A histidine sits in a loop of our target, a DNA-binding protein, with a ring that offers both a flat face for packing and nitrogens for hydrogen bonding. Against it lies a minibinder of 90 residues. All the structures and binding effects that follow are computed, not measured, and may be mistaken.

Here is the target: MSLDGFVTGPGPGPENGLGDGGEALHTWALRPDPVDSDVLDETVAATGAVIMGRRLFDIVDGPHGWNDEMGYGAGRAAEPPVLVVTRTPPGHVRLAGRMTFVIDGLASAIAKGAAIAGDRDVVIMGGAQVIRGALDARLVHELRLHLAPVLLGAGTPLFTAAHSRRLRQVHVRASGQATHLTYLVG

And here is the starting binder: GKYIKEFQRMLIKRNIGEDMLLLFKKMIKSLKKNKEVTEEDADKVIEKYKDELKKIFNEDEFELFKKAVEEDPEFIRSIYIFLQYLFPFF

In silico complex, binder last:
Amino acid sequence: MSLDGFVTGPGPGPENGLGDGGEALHTWALRPDPVDSDVLDETVAATGAVIMGRRLFDIVDGPHGWNDEMGYGAGRAAEPPVLVVTRTPPGHVRLAGRMTFVIDGLASAIAKGAAIAGDRDVVIMGGAQVIRGALDARLVHELRLHLAPVLLGAGTPLFTAAHSRRLRQVHVRASGQATHLTYLVG
Amino acid sequence: GKYIKEFQRMLIKRNIGEDMLLLFKKMIKSLKKNKEVTEEDADKVIEKYKDELKKIFNEDEFELFKKAVEEDPEFIRSIYIFLQYLFPFF
């Protein structure tokens, strides 16, 4: 996420990635410092299920997206089950054995994910619309932010509704590339 | 493919900077929109950006990249998306 609250720049898509200037958003994960690598390892190890929206699914199911050796946490620990929130399942799914499609809404997906995850975390991977929907429905217990040192000025905001509420800050770690923030949503 | 998977595994193990992302973005934008990438199209784009590619990739990595694109010229479009959505967002 940019310092000014965007998860993409303007014009995200297949030929423009995370939008104009979005290349800077995730360099901490692509070229991690020791702190960044620890954050990635800990997050993946704690994850028992992953929730994603349809737009993100369409990207990872693409011809050269995820595969039988590479997925969530790429080269890190175990691959958790993935639940895709969509009203209409796609007609063709390249990753059919690795995805569960949930058509009865985000709350159902989170409940199914929690049943699978047991003591581990249910992680809402994205996109922004799914994360906002979970916040609006008060389904988010913990907010983990990775602030890149970039101002985008425009793009896809993570927080667009009046999400005015107090948060409890419970963890902060910083590298030269990012500030990793953990809040309880209460 | 074999070479595409091997190239993707190599990328997971190395540092990936903003310069690599911007280079692949330029390469994708030099291709014709909504048109299948031919082997000739891929060869032209690789030659156009050859010097920049060699600044980022060593000789072995560059040869592996060429073999991966030879397996499927469309990989030039996909690699940028792969880099954007592979790591902690997957």

That histidine is the target's H64, and the binder meets it with helices 1 and 5. Binder helix 2 lies along the target's E15, N16 and E23. Each round changes the baseline, meaning the best design so far.

We begin with two changes, L21V in helix 2 and F87I in the binder's tail. The leucine rests against target E23 and L30, and the phenylalanine also leans on L30. The pair is disfavored by the calculation, so the baseline stands. No reliable placement of the binder emerges. Both side chains shrink, so lost packing is plausible, but we cannot blame either one alone.

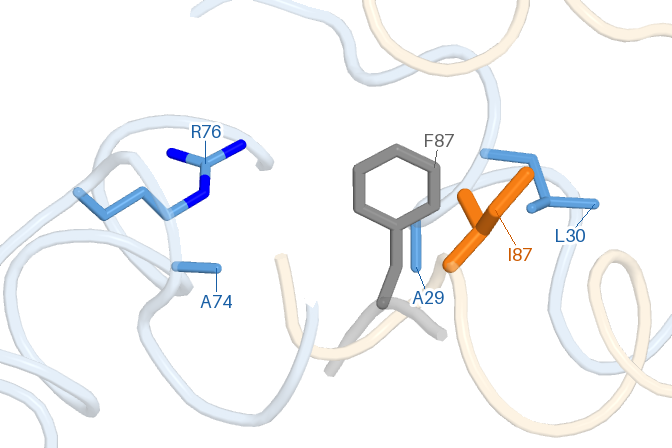
F87I is shown near target A29, L30, A74 and R76, with the old side chain gray, the new one orange and target residues blue. Throughout, dashed lines are the polar contacts of just the one model drawn; the text follows the consensus of the predictions, so the two can differ.

Next comes Q8Y in helix 1, where the glutamine hydrogen-bonds to the backbone of target H64 and lies against M70. This change is predicted to strengthen binding, and we keep it. The tyrosine only grazes target N67 and M70, which hardly explains the gain. The benefit may be indirect: although some contacts disappear, binder R77, Y80 and I81 gain packing against target H64, E23 and E15, respectively.

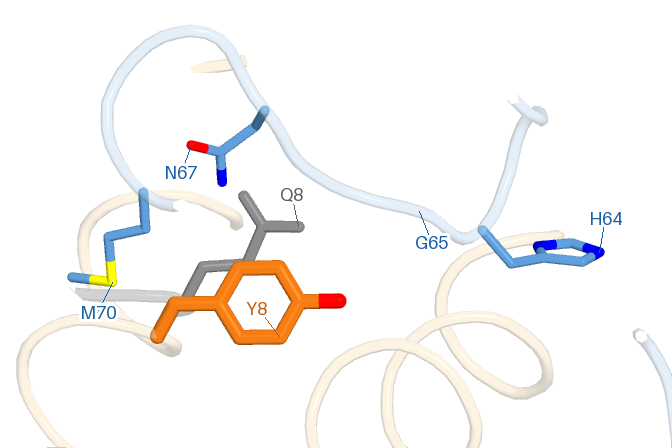
Q8Y appears with target H64, G65, N67 and M70.

Round three makes G17A in a binder loop, at a glycine that just brushes target R31. It scores about level with the baseline, so glycine stays. Alanine makes the same faint contact, and its methyl group apparently adds little.

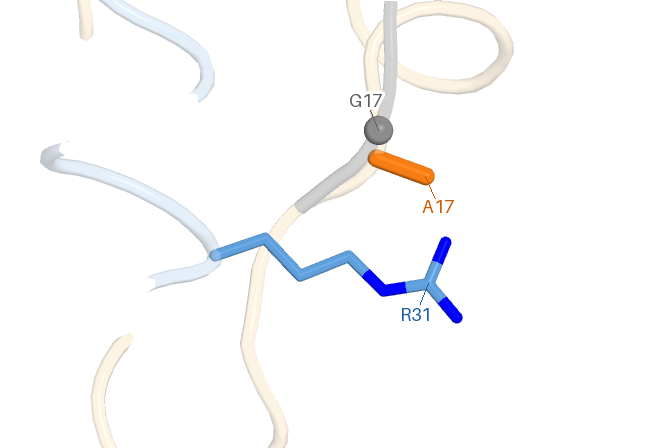
The binder's G17A is drawn beside target R31.

Back in helix 1, K5Y replaces a lysine that forms a salt bridge with target D68. The change is predicted to be severely damaging and is dropped. The binder's position becomes too uncertain to read contacts from, but a neutral ring cannot supply the charge that pairs with aspartate, and that probably contributes.

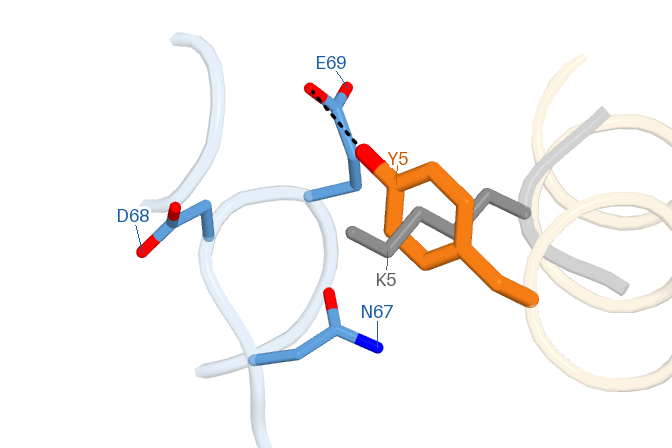
Target N67, D68 and E69 are shown around K5Y.

Now we combine Y8I and P88A. The binder's tyrosine skims target N67 and M70, while its tail proline nestles against target Y72, V123 and M125. Together they score below the baseline, and neither is kept. Binder I8 does pack against target M70, but A88 scarcely reaches target H26, and binder L86 loses its backbone hydrogen bond to target G73. The proline's rigid ring may shape the tail, though this round cannot separate the two changes.

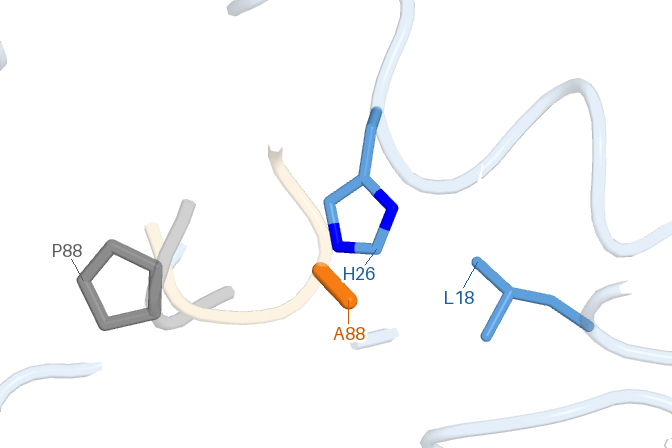
P88A is shown with target L18 and H26, the old binder overlaid on the new pose.

With K5H we return to the lysine paired with target D68. This is predicted to weaken binding, so lysine remains. Histidine hydrogen-bonds to target E69, but the salt bridge is gone. Since histidine is mostly uncharged, both replacements here suggest that this acidic loop prefers a positive partner.

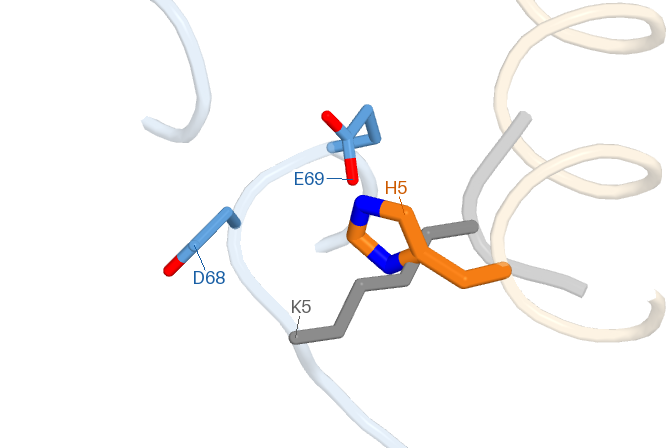
K5H appears alongside target D68 and E69.

In helix 2, I28A shortens an isoleucine that makes only glancing contact with target E15. The calculation favors it, and it joins the baseline. Alanine has no lasting contact with the target. Elsewhere, the backbone of binder Q84 gains a hydrogen bond to target H26, while binder L86 loses its bond to target G73. The binder may settle differently, but the contacts give no clear explanation.

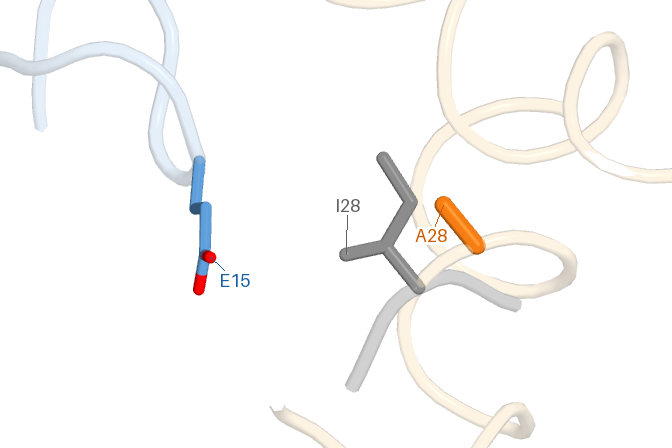
I28A is drawn with target E15.

Round eight is F89P, at a tail phenylalanine lying against target H26, W28 and A29. It is predicted to stabilize the complex, and we carry it forward. The proline meets a different, hydrophobic patch, the target's I124, M125 and I131. Binder L86 regains its backbone bond to target G73, and binder F90 reaches target V7. Two consecutive prolines probably restrict the tail to a shape that suits this surface.

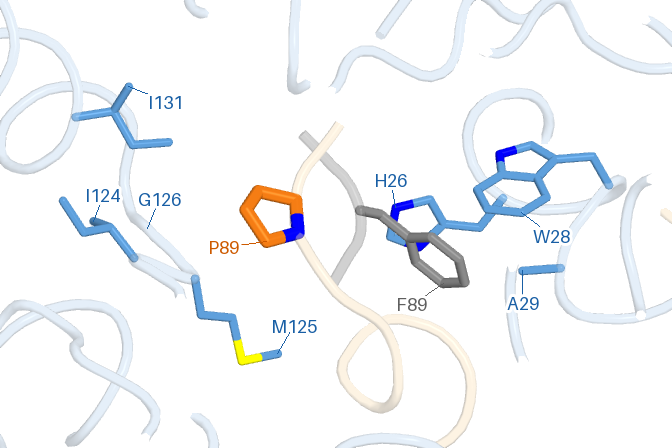
F89P is shown among target H26, W28, A29, I124, M125 and I131.

We turn to S78L in helix 5, whose serine both touches and hydrogen-bonds to target H64. The result scores far below the baseline and is set aside. Leucine only brushes target P63 and H64, and binder R77 also loses its packing on that histidine. A bulky side chain without a hydroxyl seems poorly suited to this close polar contact.

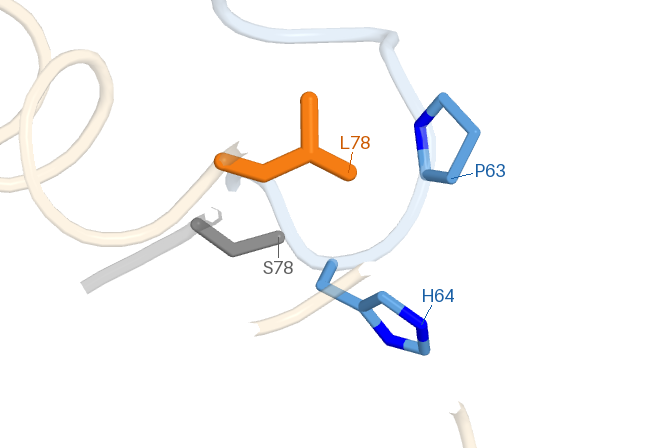
S78L appears next to target P63 and H64.

Further along that helix is Q84L. The glutamine lies against target G17 and L18 and hydrogen-bonds to the L18 backbone, while its own backbone bonds to target H26. The change is predicted to destabilize the complex, so we retain glutamine. Leucine preserves the packing and the bond to H26, but not the bond to L18, which points to the missing side-chain amide as the likely cost.

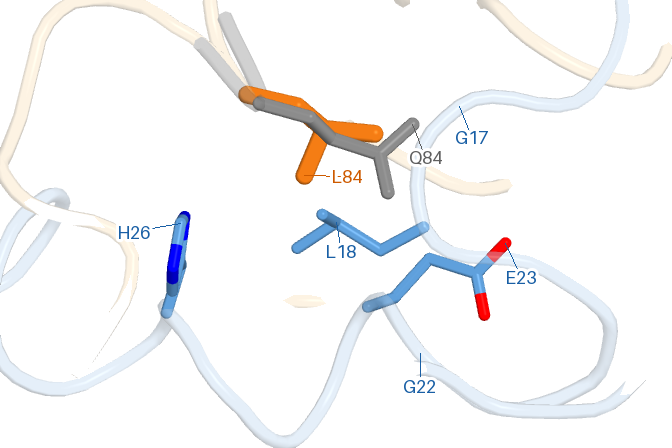
Q84L is drawn with target G17, L18, G22, E23 and H26.

In helix 2, E18D trims a glutamate that rests on target A24. It is predicted to be tolerated, with no clear gain, and the baseline is unchanged. Aspartate only grazes target T27, suggesting that the glutamate's extra reach matters little.

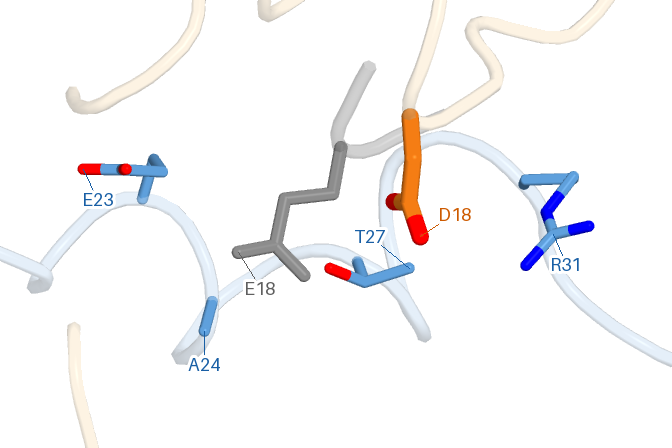
Target E23, A24, T27 and R31 are shown around E18D.

Round twelve pairs I12V in helix 1 with M20Q in helix 2. The isoleucine contacts target M70 and A74, whereas the methionine has no consistent partner on the target. The combination is predicted to be advantageous, and both changes are kept. Valine holds the same partners, and glutamine likewise stays off the interface. Binder F87 gains contact with target R76, while binder I16 loses its packing on target L30. A subtle repacking may be responsible, but we cannot credit either change alone.

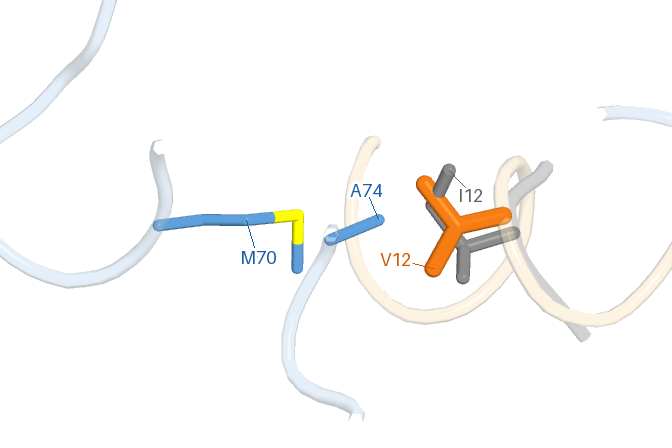
I12V appears with target M70 and A74.

Now consider F87V. In this baseline, the binder's phenylalanine touches target A29, L40, G73, A74 and R76. The calculation disfavors the change, and we discard it. Valine keeps only A29 of those partners, and neighboring binder P88 loses its backbone hydrogen bond to target H26. Valine is probably too small to span the pocket.

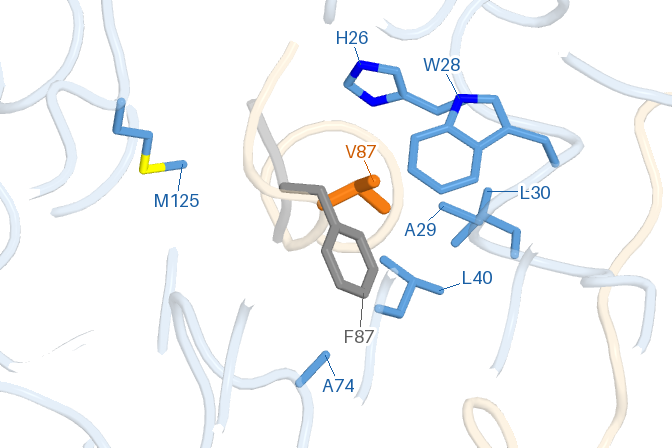
F87V is shown among target H26, A29, L30, L40 and A74.

Then F87I, this time alone, replaces the same ring with the same target neighbors. Weaker binding is predicted, so phenylalanine stays. Isoleucine also retains only target A29, and, as with valine, binder V12 loses contact with target A74. Being hydrophobic seems insufficient here without the ring's reach and breadth.

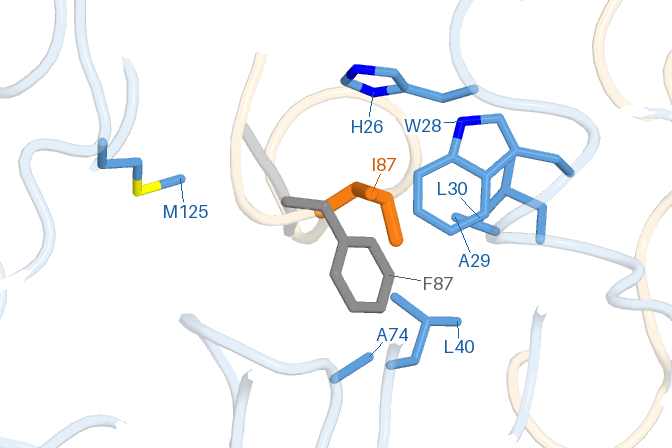
F87I is shown among target H26, A29, L30, L40 and A74.

With S78H we revisit the serine that hydrogen-bonds to target H64. This design scores below the baseline and is not adopted. The new histidine packs against target P63 and H64, but its hydrogen bond goes to the P63 backbone. Together with the leucine result, this suggests a preference for a small side chain that bonds directly to H64.

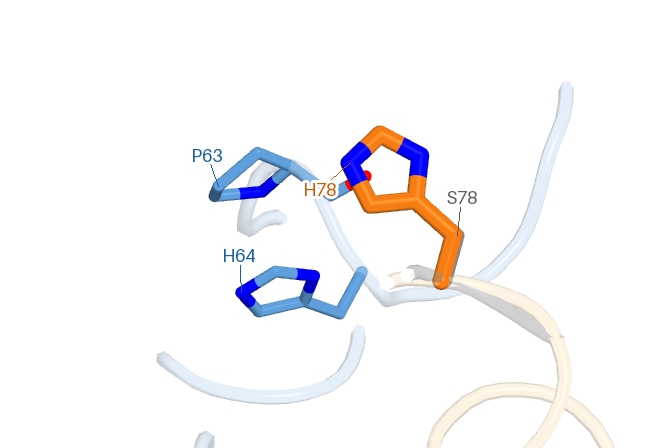
S78H is drawn beside target P63 and H64.

The best design overall carries Q8Y, I12V, M20Q, I28A and F89P, and the calculation favors it strongly over the start.

Here is its sequence: GKYIKEFYRMLVKRNIGEDQLLLFKKMAKSLKKNKEVTEEDADKVIEKYKDELKKIFNEDEFELFKKAVEEDPEFIRSIYIFLQYLFPPF

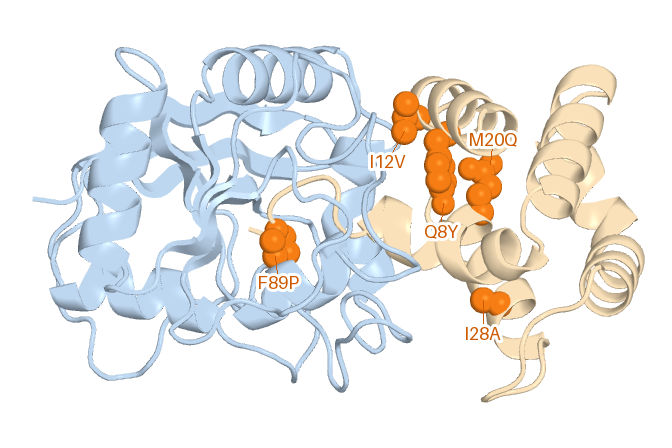
The whole final complex is shown with the target pale blue, the binder pale orange and the side chains that differ from the start as orange spheres.

So what does this target want from a binder? The predictions favor a small hydrogen-bonding residue at binder position 78, facing target H64, and a glutamine at 84, reaching the backbone of target L18. They favor a positive charge at 5, opposite target D68. Binder R9 and K25 form further modelled salt bridges, to target E69 and E23, though no round tests them.

In the tail, the predictions favor a broad aromatic ring at 87 and proline at 89, probably with proline at 88 as well. In the final model, binder P89 lies against target V7 and L18, while binder F90 covers target V7, M125, I131 and L158. Tyrosine at 8, alanine at 28, and valine at 12 together with glutamine at 20 are also preferred, for less evident reasons. What the predictions discourage is removing the charge at 5, adding bulk at 78, losing the amide at 84, or trading the ring at 87 for a short, branched side chain.